# Shaping a minibinder against holo-[acyl-carrier-protein] synthase

The target was holo-[acyl-carrier-protein] synthase from Chlamydiota, an enzyme that attaches a phosphopantetheine arm to acyl carrier protein. The binding site was a mostly helical surface, with a short stretch of strand and a loop, where charged side chains mingled with hydrophobic ones.

Target sequence: MEIIHIGTDIIEIQRIRKAIEKHGKHILNRLFTIKEQEYCLKKAHPFASFAARFAGKEAVAKALGTGIGKIVKWKDIEILKTSSQPEVFLAPHIPASTGINKVILSISHSQNYATATAIALA

The starting design was a helical minibinder of 79 residues, whose first helix made most of the contacts.

Starting sequence: NELEEAIEDRIAYILVLLVILEMDIDDLVKAIGDPEKAKEIIMKIISVIQKLRDAFKELKELIKELKEEEAEDGGGGNQ

Modelled complex:
């Protein structure tokens, strides 16, 4: 497999917290899948987990070369932690549209920031 | 329906960016008297404004496409 693109993003956790507090389920249901919401809400620091996935989806979309828009929507990217590292699941139309069927993701956060780096492989 | 979902996604993103902008402005007000910190916050505000401009541009293009599809399908939508 060959590296096609790299995407990165960083966000302050407090900004994601405030957006979720202001807009509630509207933002949660538009930006995150039900599985993602269930996972994040179980964590000791749910807003850090939400911020990490927000930054993750931005990074993935940058690595795909599309950004979030007509081709790639927020919930077309699902980020689940099934092992020691987060795993990216793409909606089936994304490989068909972009030629990219695998994205590797690394997520980290401190007390105040969440960051993500995504690598698209073909 | 795909265009409508993309429009809703853009609106949600714009709503998040507006919250970020509001918080950055509040931070700038608090940084009065600290020029180095104020410069950092101004750079964040500029970045958010550019993201907002890009998001509104994309939103307008999506709405235009949706109107064009509706005009093309209006007479043939039941065929």
């Amino acid at each position: 497999m060959e590296i096609i693109h790299i995407g990165t993003d960083i966000i302050e956790i407090q900004r994601i917290r405030k957006a979720i507090e202001k807009h509630g389920k509207h933002i949660l249901n538009r930006l995150f899948t039900i599985k993602e919401q269930e996972y994040c809400l179980k964590k000791a620091h749910p807003f850090a987990s939400f911020a990490a996935r927000f930054a993750g989806k931005e990074a993935v979309a940058k690595a795909l070369g599309t950004g979030i828009g007509k081709i790639v929507k927020w919930k077309d990217i699902e980020i689940l932690k099934t092992s020691s590292q987060p795993e990216v699941f793409l909606a089936p139309h994304i490989p068909a549209s972009t030629g990219i069927n695998k994205v590797i993701l690394s997520i980290s956060h401190s007390q105040n920031y969440a960051t993500a780096t995504a690598i698209a492989l073909a | 329906n795909e265009l409508e979902e993309a429009i809703e996604d853009r609106i949600a993103y714009i709503l998040v960016l507006l919250v970020i902008l509001e918080m950055d402005i509040d931070d700038l007000v608090k940084a009065i008297g600290d020029p180095e910190k104020a410069k950092e916050i101004i750079m964040k505000i500029i970045s958010v404004i550019q993201k907002l401009r890009d998001a509104f541009k994309e939103l307008k293009e999506l709405i235009k496409e949706l109107k064009e599809e509706e005009a093309e399908d209006g007479g043939g939508g039941n065929q």

All structures here were computer models, and the effects on binding were calculated from them rather than measured. Each mutant was built on and compared with the best design so far, called the parent.

## 1. L66Y

Binder L66, on the second helix, had no stable contact with the target. Replacing it with tyrosine was predicted to be harmless. The ring found no partner either, probably because it lay too far from the target, and the parent was kept.

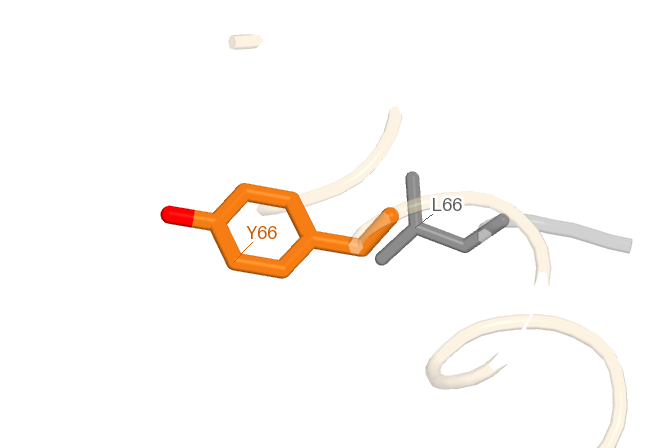
L66Y, with the old side chain in gray and the new in orange; target residues, blue in other close-ups, are too distant to appear. The close-ups each come from a single predicted structure, whose polar contacts are dashed; some don't hold up in repeat predictions, and the text doesn't count them.

## 2. E2I

Near the start of the first helix, binder E2 only grazed target K73. The calculation was indifferent to isoleucine here. I2 brushed target K70 and K73, apparently too lightly to matter, and was not retained.

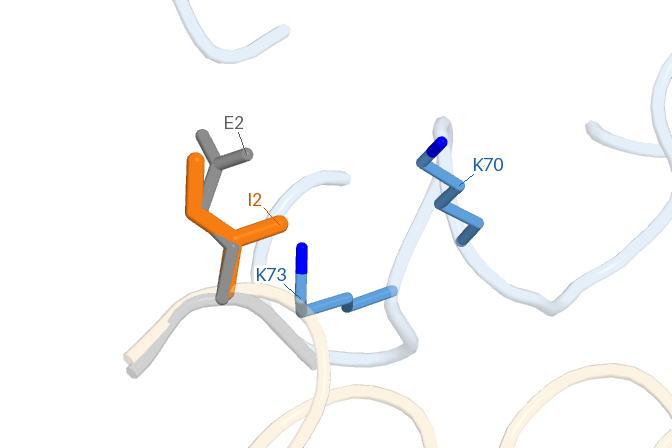
E2I beside target K70 and K73.

## 3. D24N

Farther along that helix, binder D24 formed a salt bridge with target R15. Its neutral counterpart, asparagine, was predicted to be harmless. N24 hydrogen-bonded to the same arginine, suggesting that a polar contact could stand in for the charge pair. The parent stayed.

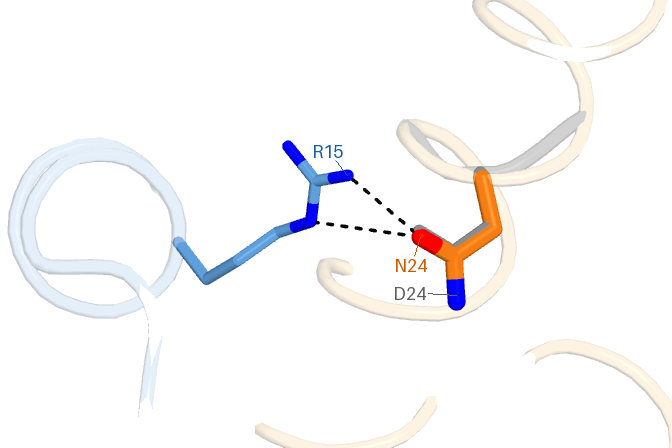
D24N beside target R15.

## 4. I20D

Binder I20 rested against target R15. Replacing it with aspartate was disfavored by the calculation. D20 kept that contact and added a salt bridge and a backbone hydrogen bond to R15, but binder V16 lost touch with target A19. The new polar bonds may not have repaid the loss of hydrophobic surface and the cost of stripping water from a carboxylate.

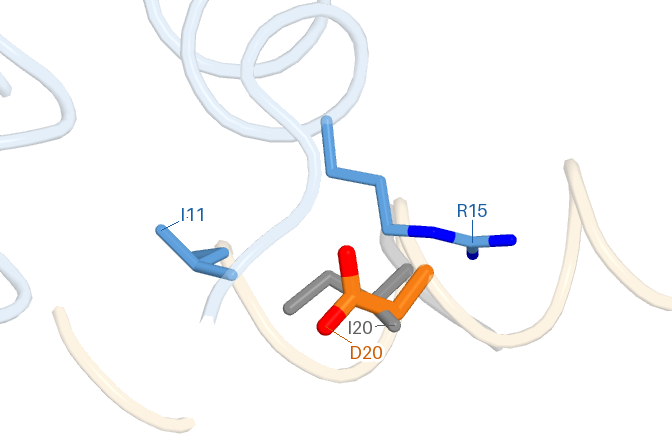
I20D with target I11 and R15.

## 5. L15M

Binder L15, midway along the first helix, lay against target H23 and I27. Methionine was predicted to be helpful. M15 held those contacts and also reached target H26, probably because its unbranched side chain is longer and more flexible. This mutant became the parent.

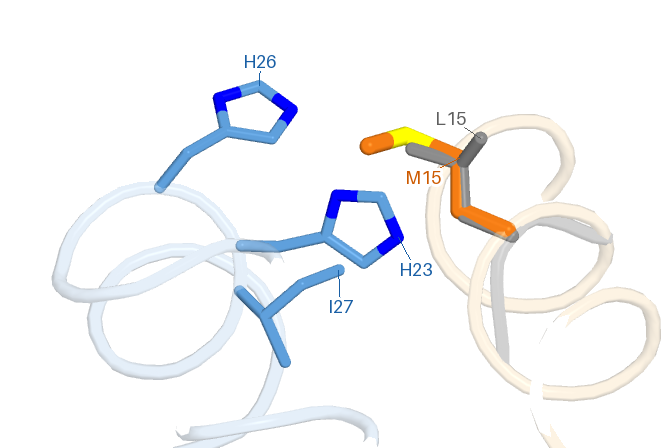
L15M with target H23, H26 and I27.

## 6. A12S and Y13H

Binder A12 sat against target R30, while binder Y13 touched target F54 and W74 and hydrogen-bonded to E58. Changing them to serine and histidine was strongly disfavored by the calculation. The binder could no longer be placed reliably, so there were no new contacts to interpret. Added polarity at 12 or shorter reach at 13 could have been responsible.

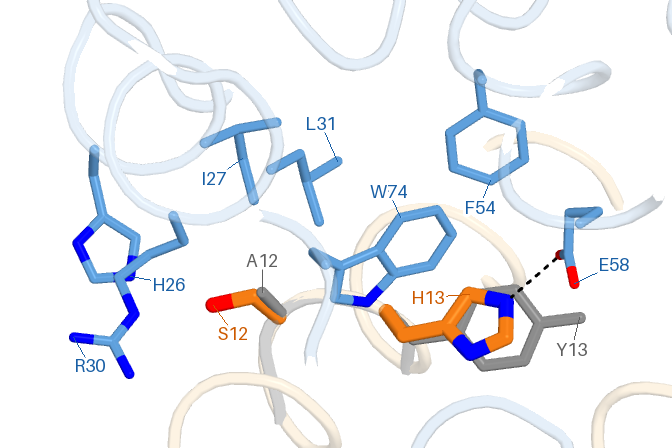
A12S and Y13H with target residues including R30, F54, E58 and W74.

## 7. V16M

Binder V16 nestled among target A19, I27 and F54. Methionine here was predicted to be very harmful, and the model gave no dependable arrangement of the complex. Since both side chains are hydrophobic, shape was the likelier problem: a space suited to compact valine may not have held a longer chain.

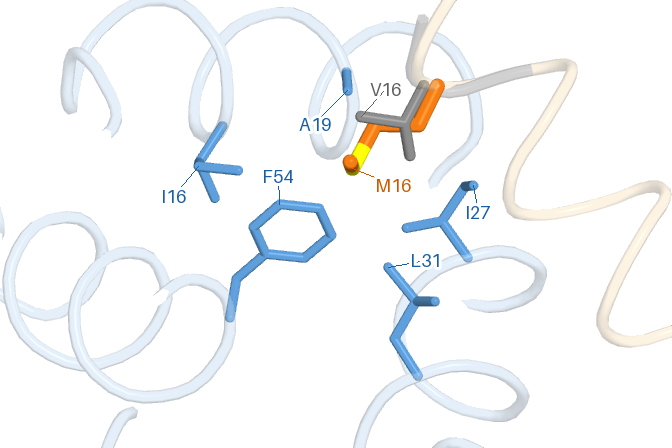
V16M among target I16, A19, I27, L31 and F54.

## 8. L3F and E5R

Binder L3 skimmed target K70, and binder E5 formed a salt bridge with target R30 while leaning on K73. Introducing phenylalanine and arginine was strongly disfavored by the calculation.

F3 made no lasting contact, and R5 only brushed target R30. Binder D9 also lost its hydrogen bond to the backbone of target W74, and binder R10 its packing against target I68. Reversing a charge beside basic target residues was a plausible cause, although neither replacement was tested alone.

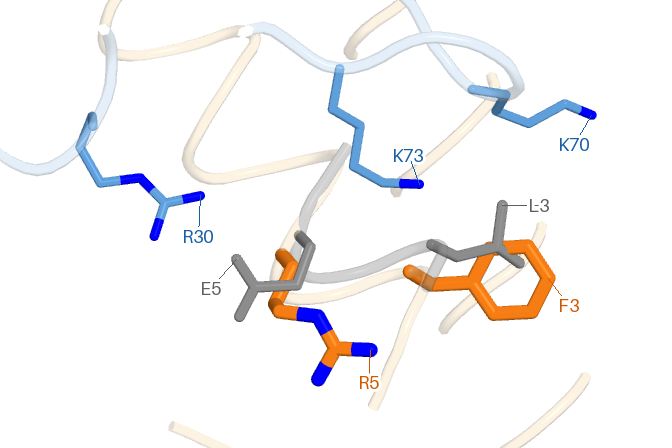
L3F and E5R with target R30, K70 and K73.

## 9. E8Q and V19I

Binder E8 lay against target R30, and binder V19 against target K18 and A19. The change to glutamine and isoleucine was predicted to be very harmful.

Both positions kept their contacts, and I19 added target K22. Elsewhere, the second helix gained polar contacts, but binder E22 lost its salt bridge to target K22, and binder D9 its hydrogen bond to target W74. The binder may have shifted, though the contacts did not reveal which replacement was responsible.

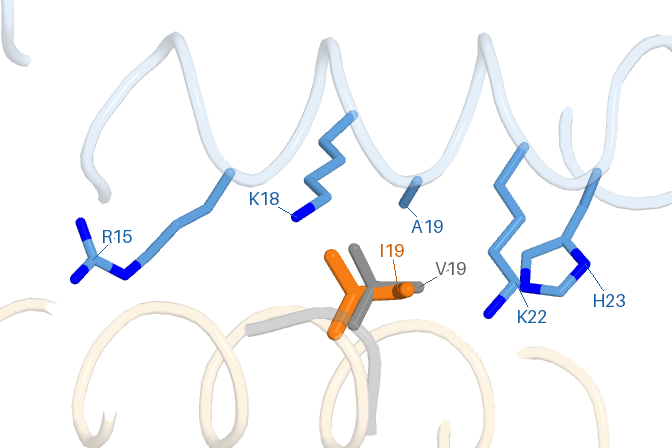
V19I with target residues including K18, A19 and K22.

## 10. I20Q

Binder I20, still resting on target R15, was replaced with glutamine. The calculation strongly disfavored this mutant. Q20 stayed against the arginine, but binder Y13 lost its hydrogen bond to target E58, and binder R10 and V16 lost their packing with target I68 and A19, respectively. Like aspartate, glutamine may have been too polar for this spot, and it had no salt bridge to compensate.

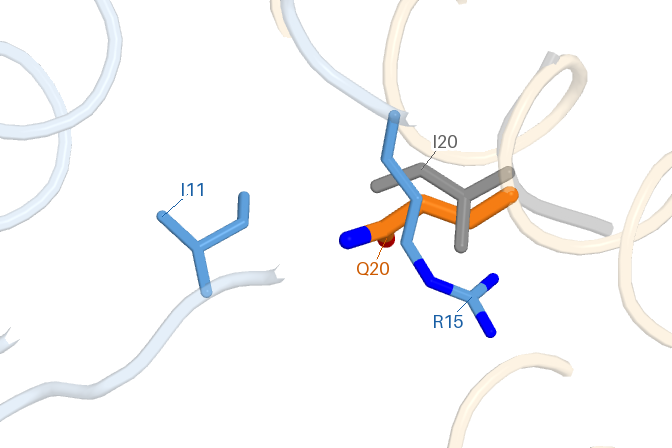
I20Q with target I11 and R15.

## 11. R10M and Y13R

Binder R10 touched target I68 and hydrogen-bonded to its backbone, while binder Y13 met target F54, E58 and W74. Methionine and arginine together were favored by the calculation, and both joined M15 in the new parent.

M10 only grazed target I68 and G69. R13 stayed against target W74 and formed a salt bridge with E58, while binder D9 gained further backbone hydrogen bonding to W74. Arginine plausibly suited a spot offering both an acid and an aromatic ring, but its effect could not be separated from that of M10.

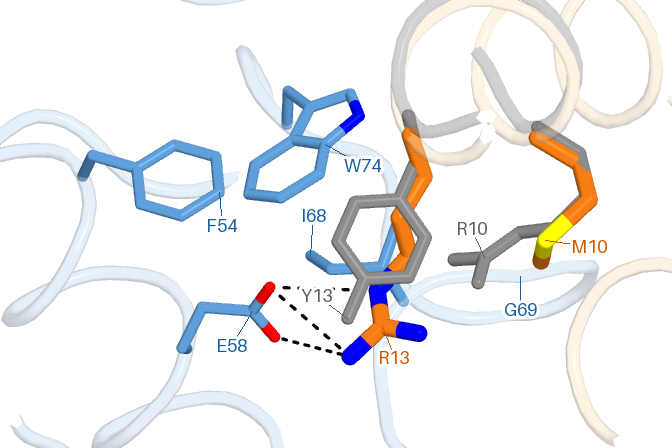
R10M and Y13R with target F54, E58, I68, G69 and W74.

## 12. A12D

Binder A12 tucked its methyl group against target R30. Aspartate in its place was predicted to be very harmful, leaving no trustworthy binding geometry. Despite the nearby positive charge, there may have been too little room or water for a carboxylate. The earlier mutant containing A12S was also consistent with a preference for a small, nonpolar residue.

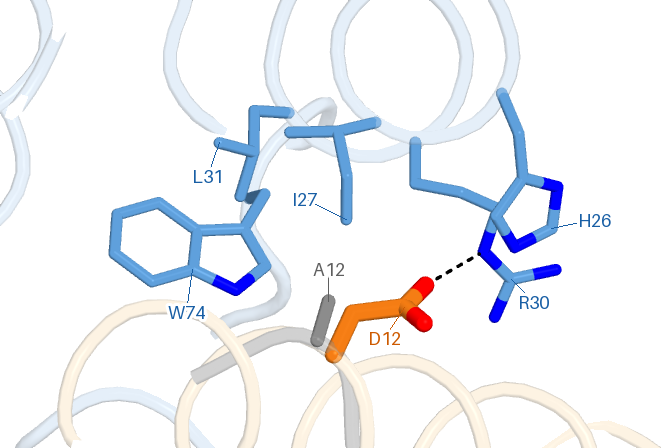
A12D with target H26, I27, R30, L31 and W74.

## 13. D27N and L62I

In this parent, binder D27 lay near the similarly charged target E12, and binder L62, on the second helix, touched target K70. Asparagine and isoleucine were strongly disfavored by the calculation. N27 had no persistent partner, I62 still touched K70, and binder D24 was no longer close to target E12. Less apparent repulsion would normally help, so the contacts did not explain this result.

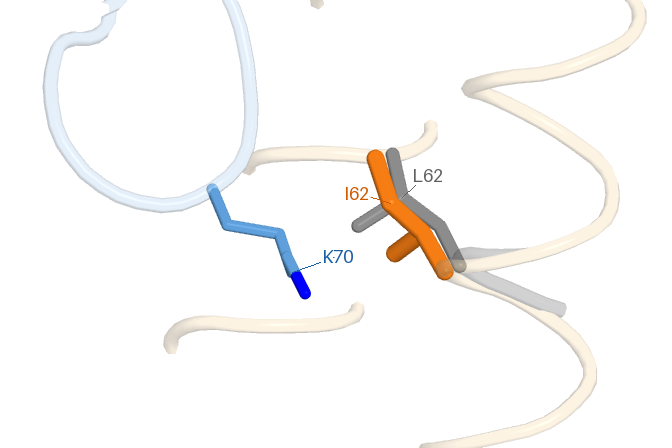
L62I beside target K70.

## 14. D9R

Binder D9 formed a salt bridge with target R30, touched K73 and W74, and hydrogen-bonded to the W74 backbone. Arginine was predicted to be very harmful. The model could not settle on a placement, probably because a long, positive side chain disrupted that network and faced repulsion from the target's basic residues.

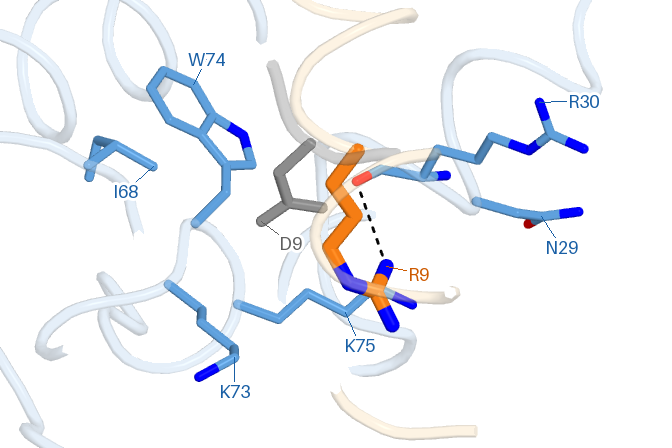
D9R with target residues including R30, K73 and W74.

## 15. I20W

Binder I20, whose partner remained target R15, was replaced with tryptophan. This was predicted to be helpful, and the mutant became the parent.

W20 spread across target I11, R15 and F54 and hydrogen-bonded to the R15 backbone. Binder V19 gained contact with target K22, while binder V16 lost target F54 and binder D9 gave up its recently added backbone bond. The indole ring probably supplied a broad hydrophobic surface that isoleucine, aspartate and glutamine could not.

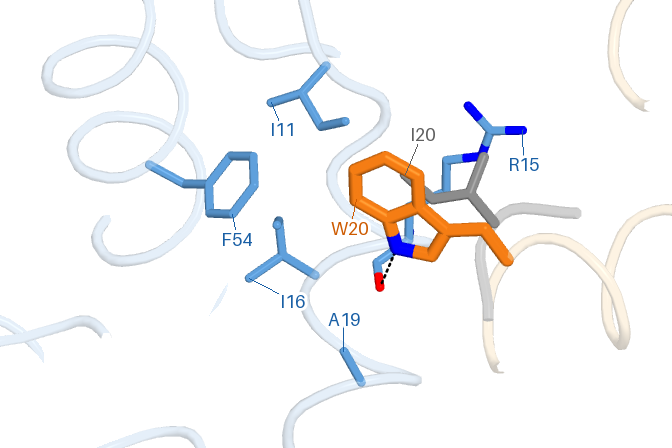
I20W with target I11, R15, I16, A19 and F54.

## 16. E5L and D9E

Binder E5 and D9 both formed salt bridges with target R30, with E5 also touching target K73 and D9 engaging W74. Leucine and glutamate were strongly disfavored by the calculation.

L5 made no stable contact. E9 touched target K73 and bonded to the W74 backbone, but no longer paired with R30. Binder E8 took up that pairing, while binder R13 lost target E58 and W74. Removing one acid, lengthening the other, or both may have displaced the helix.

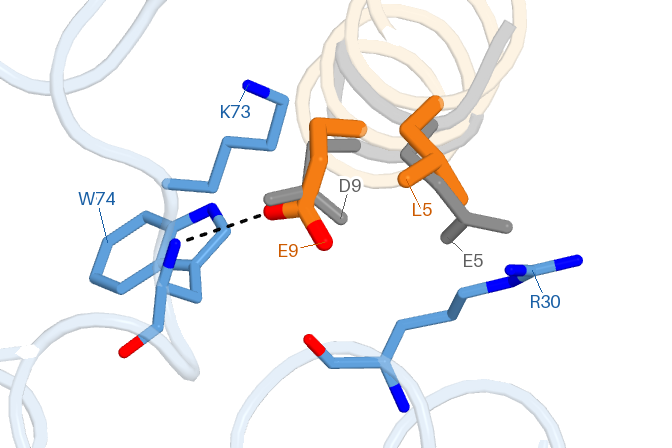
E5L and D9E with target R30, K73 and W74.

## 17. E2P

Binder E2 now formed a salt bridge with target K73. Proline was predicted to be harmless, and the parent was kept. P2 made only glancing contact with the lysine, suggesting that this peripheral bridge contributed little. Proline is also generally tolerated at the start of a helix.

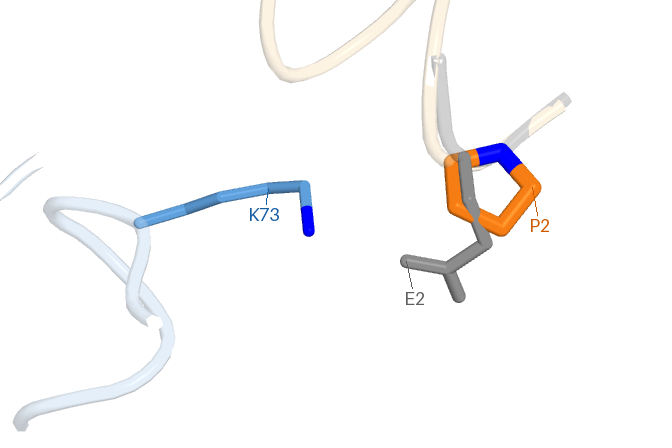
E2P beside target K73.

## What the predictions favor

The best design was mutant 15, carrying R10M, Y13R, L15M and I20W. The calculation strongly favored it over the starting design, and its interface was modelled with confidence.

Final sequence: NELEEAIEDMIARIMVLLVWLEMDIDDLVKAIGDPEKAKEIIMKIISVIQKLRDAFKELKELIKELKEEEAEDGGGGNQ

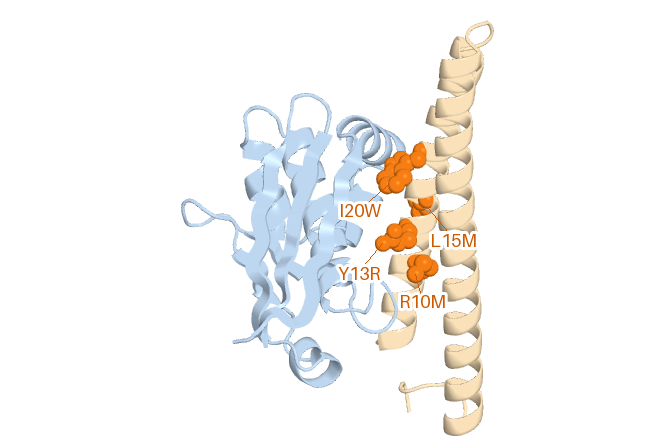
The final complex, with the target in pale blue, the binder in pale orange and the side chains changed from the start as orange spheres.

The predictions favor a first helix that matches the changing chemistry of the site. Toward its start, acidic E5 and D9 pair with target R30, and D9 also holds the backbone of target W74. In the middle, the preferred residues are small A12 against target R30, flexible M15 across target H23, H26 and I27, and compact V16 against target A19 and I27. Binder R13, favored together with M10, meets target E58 and W74. Position 20 favors a large aromatic side chain reaching target I11, R15 and F54.

The calculation argues against a positive charge at binder position 9, an acid at 12, a longer chain at 16, and aspartate or glutamine at 20. Both mutants that removed the acid at 5 were strongly disfavored, though each carried another replacement. Even the conservative pairs E8Q with V19I and D27N with L62I are best avoided. Positions 2, 24 and 66 tolerated the replacements tried, but offered no predicted gain.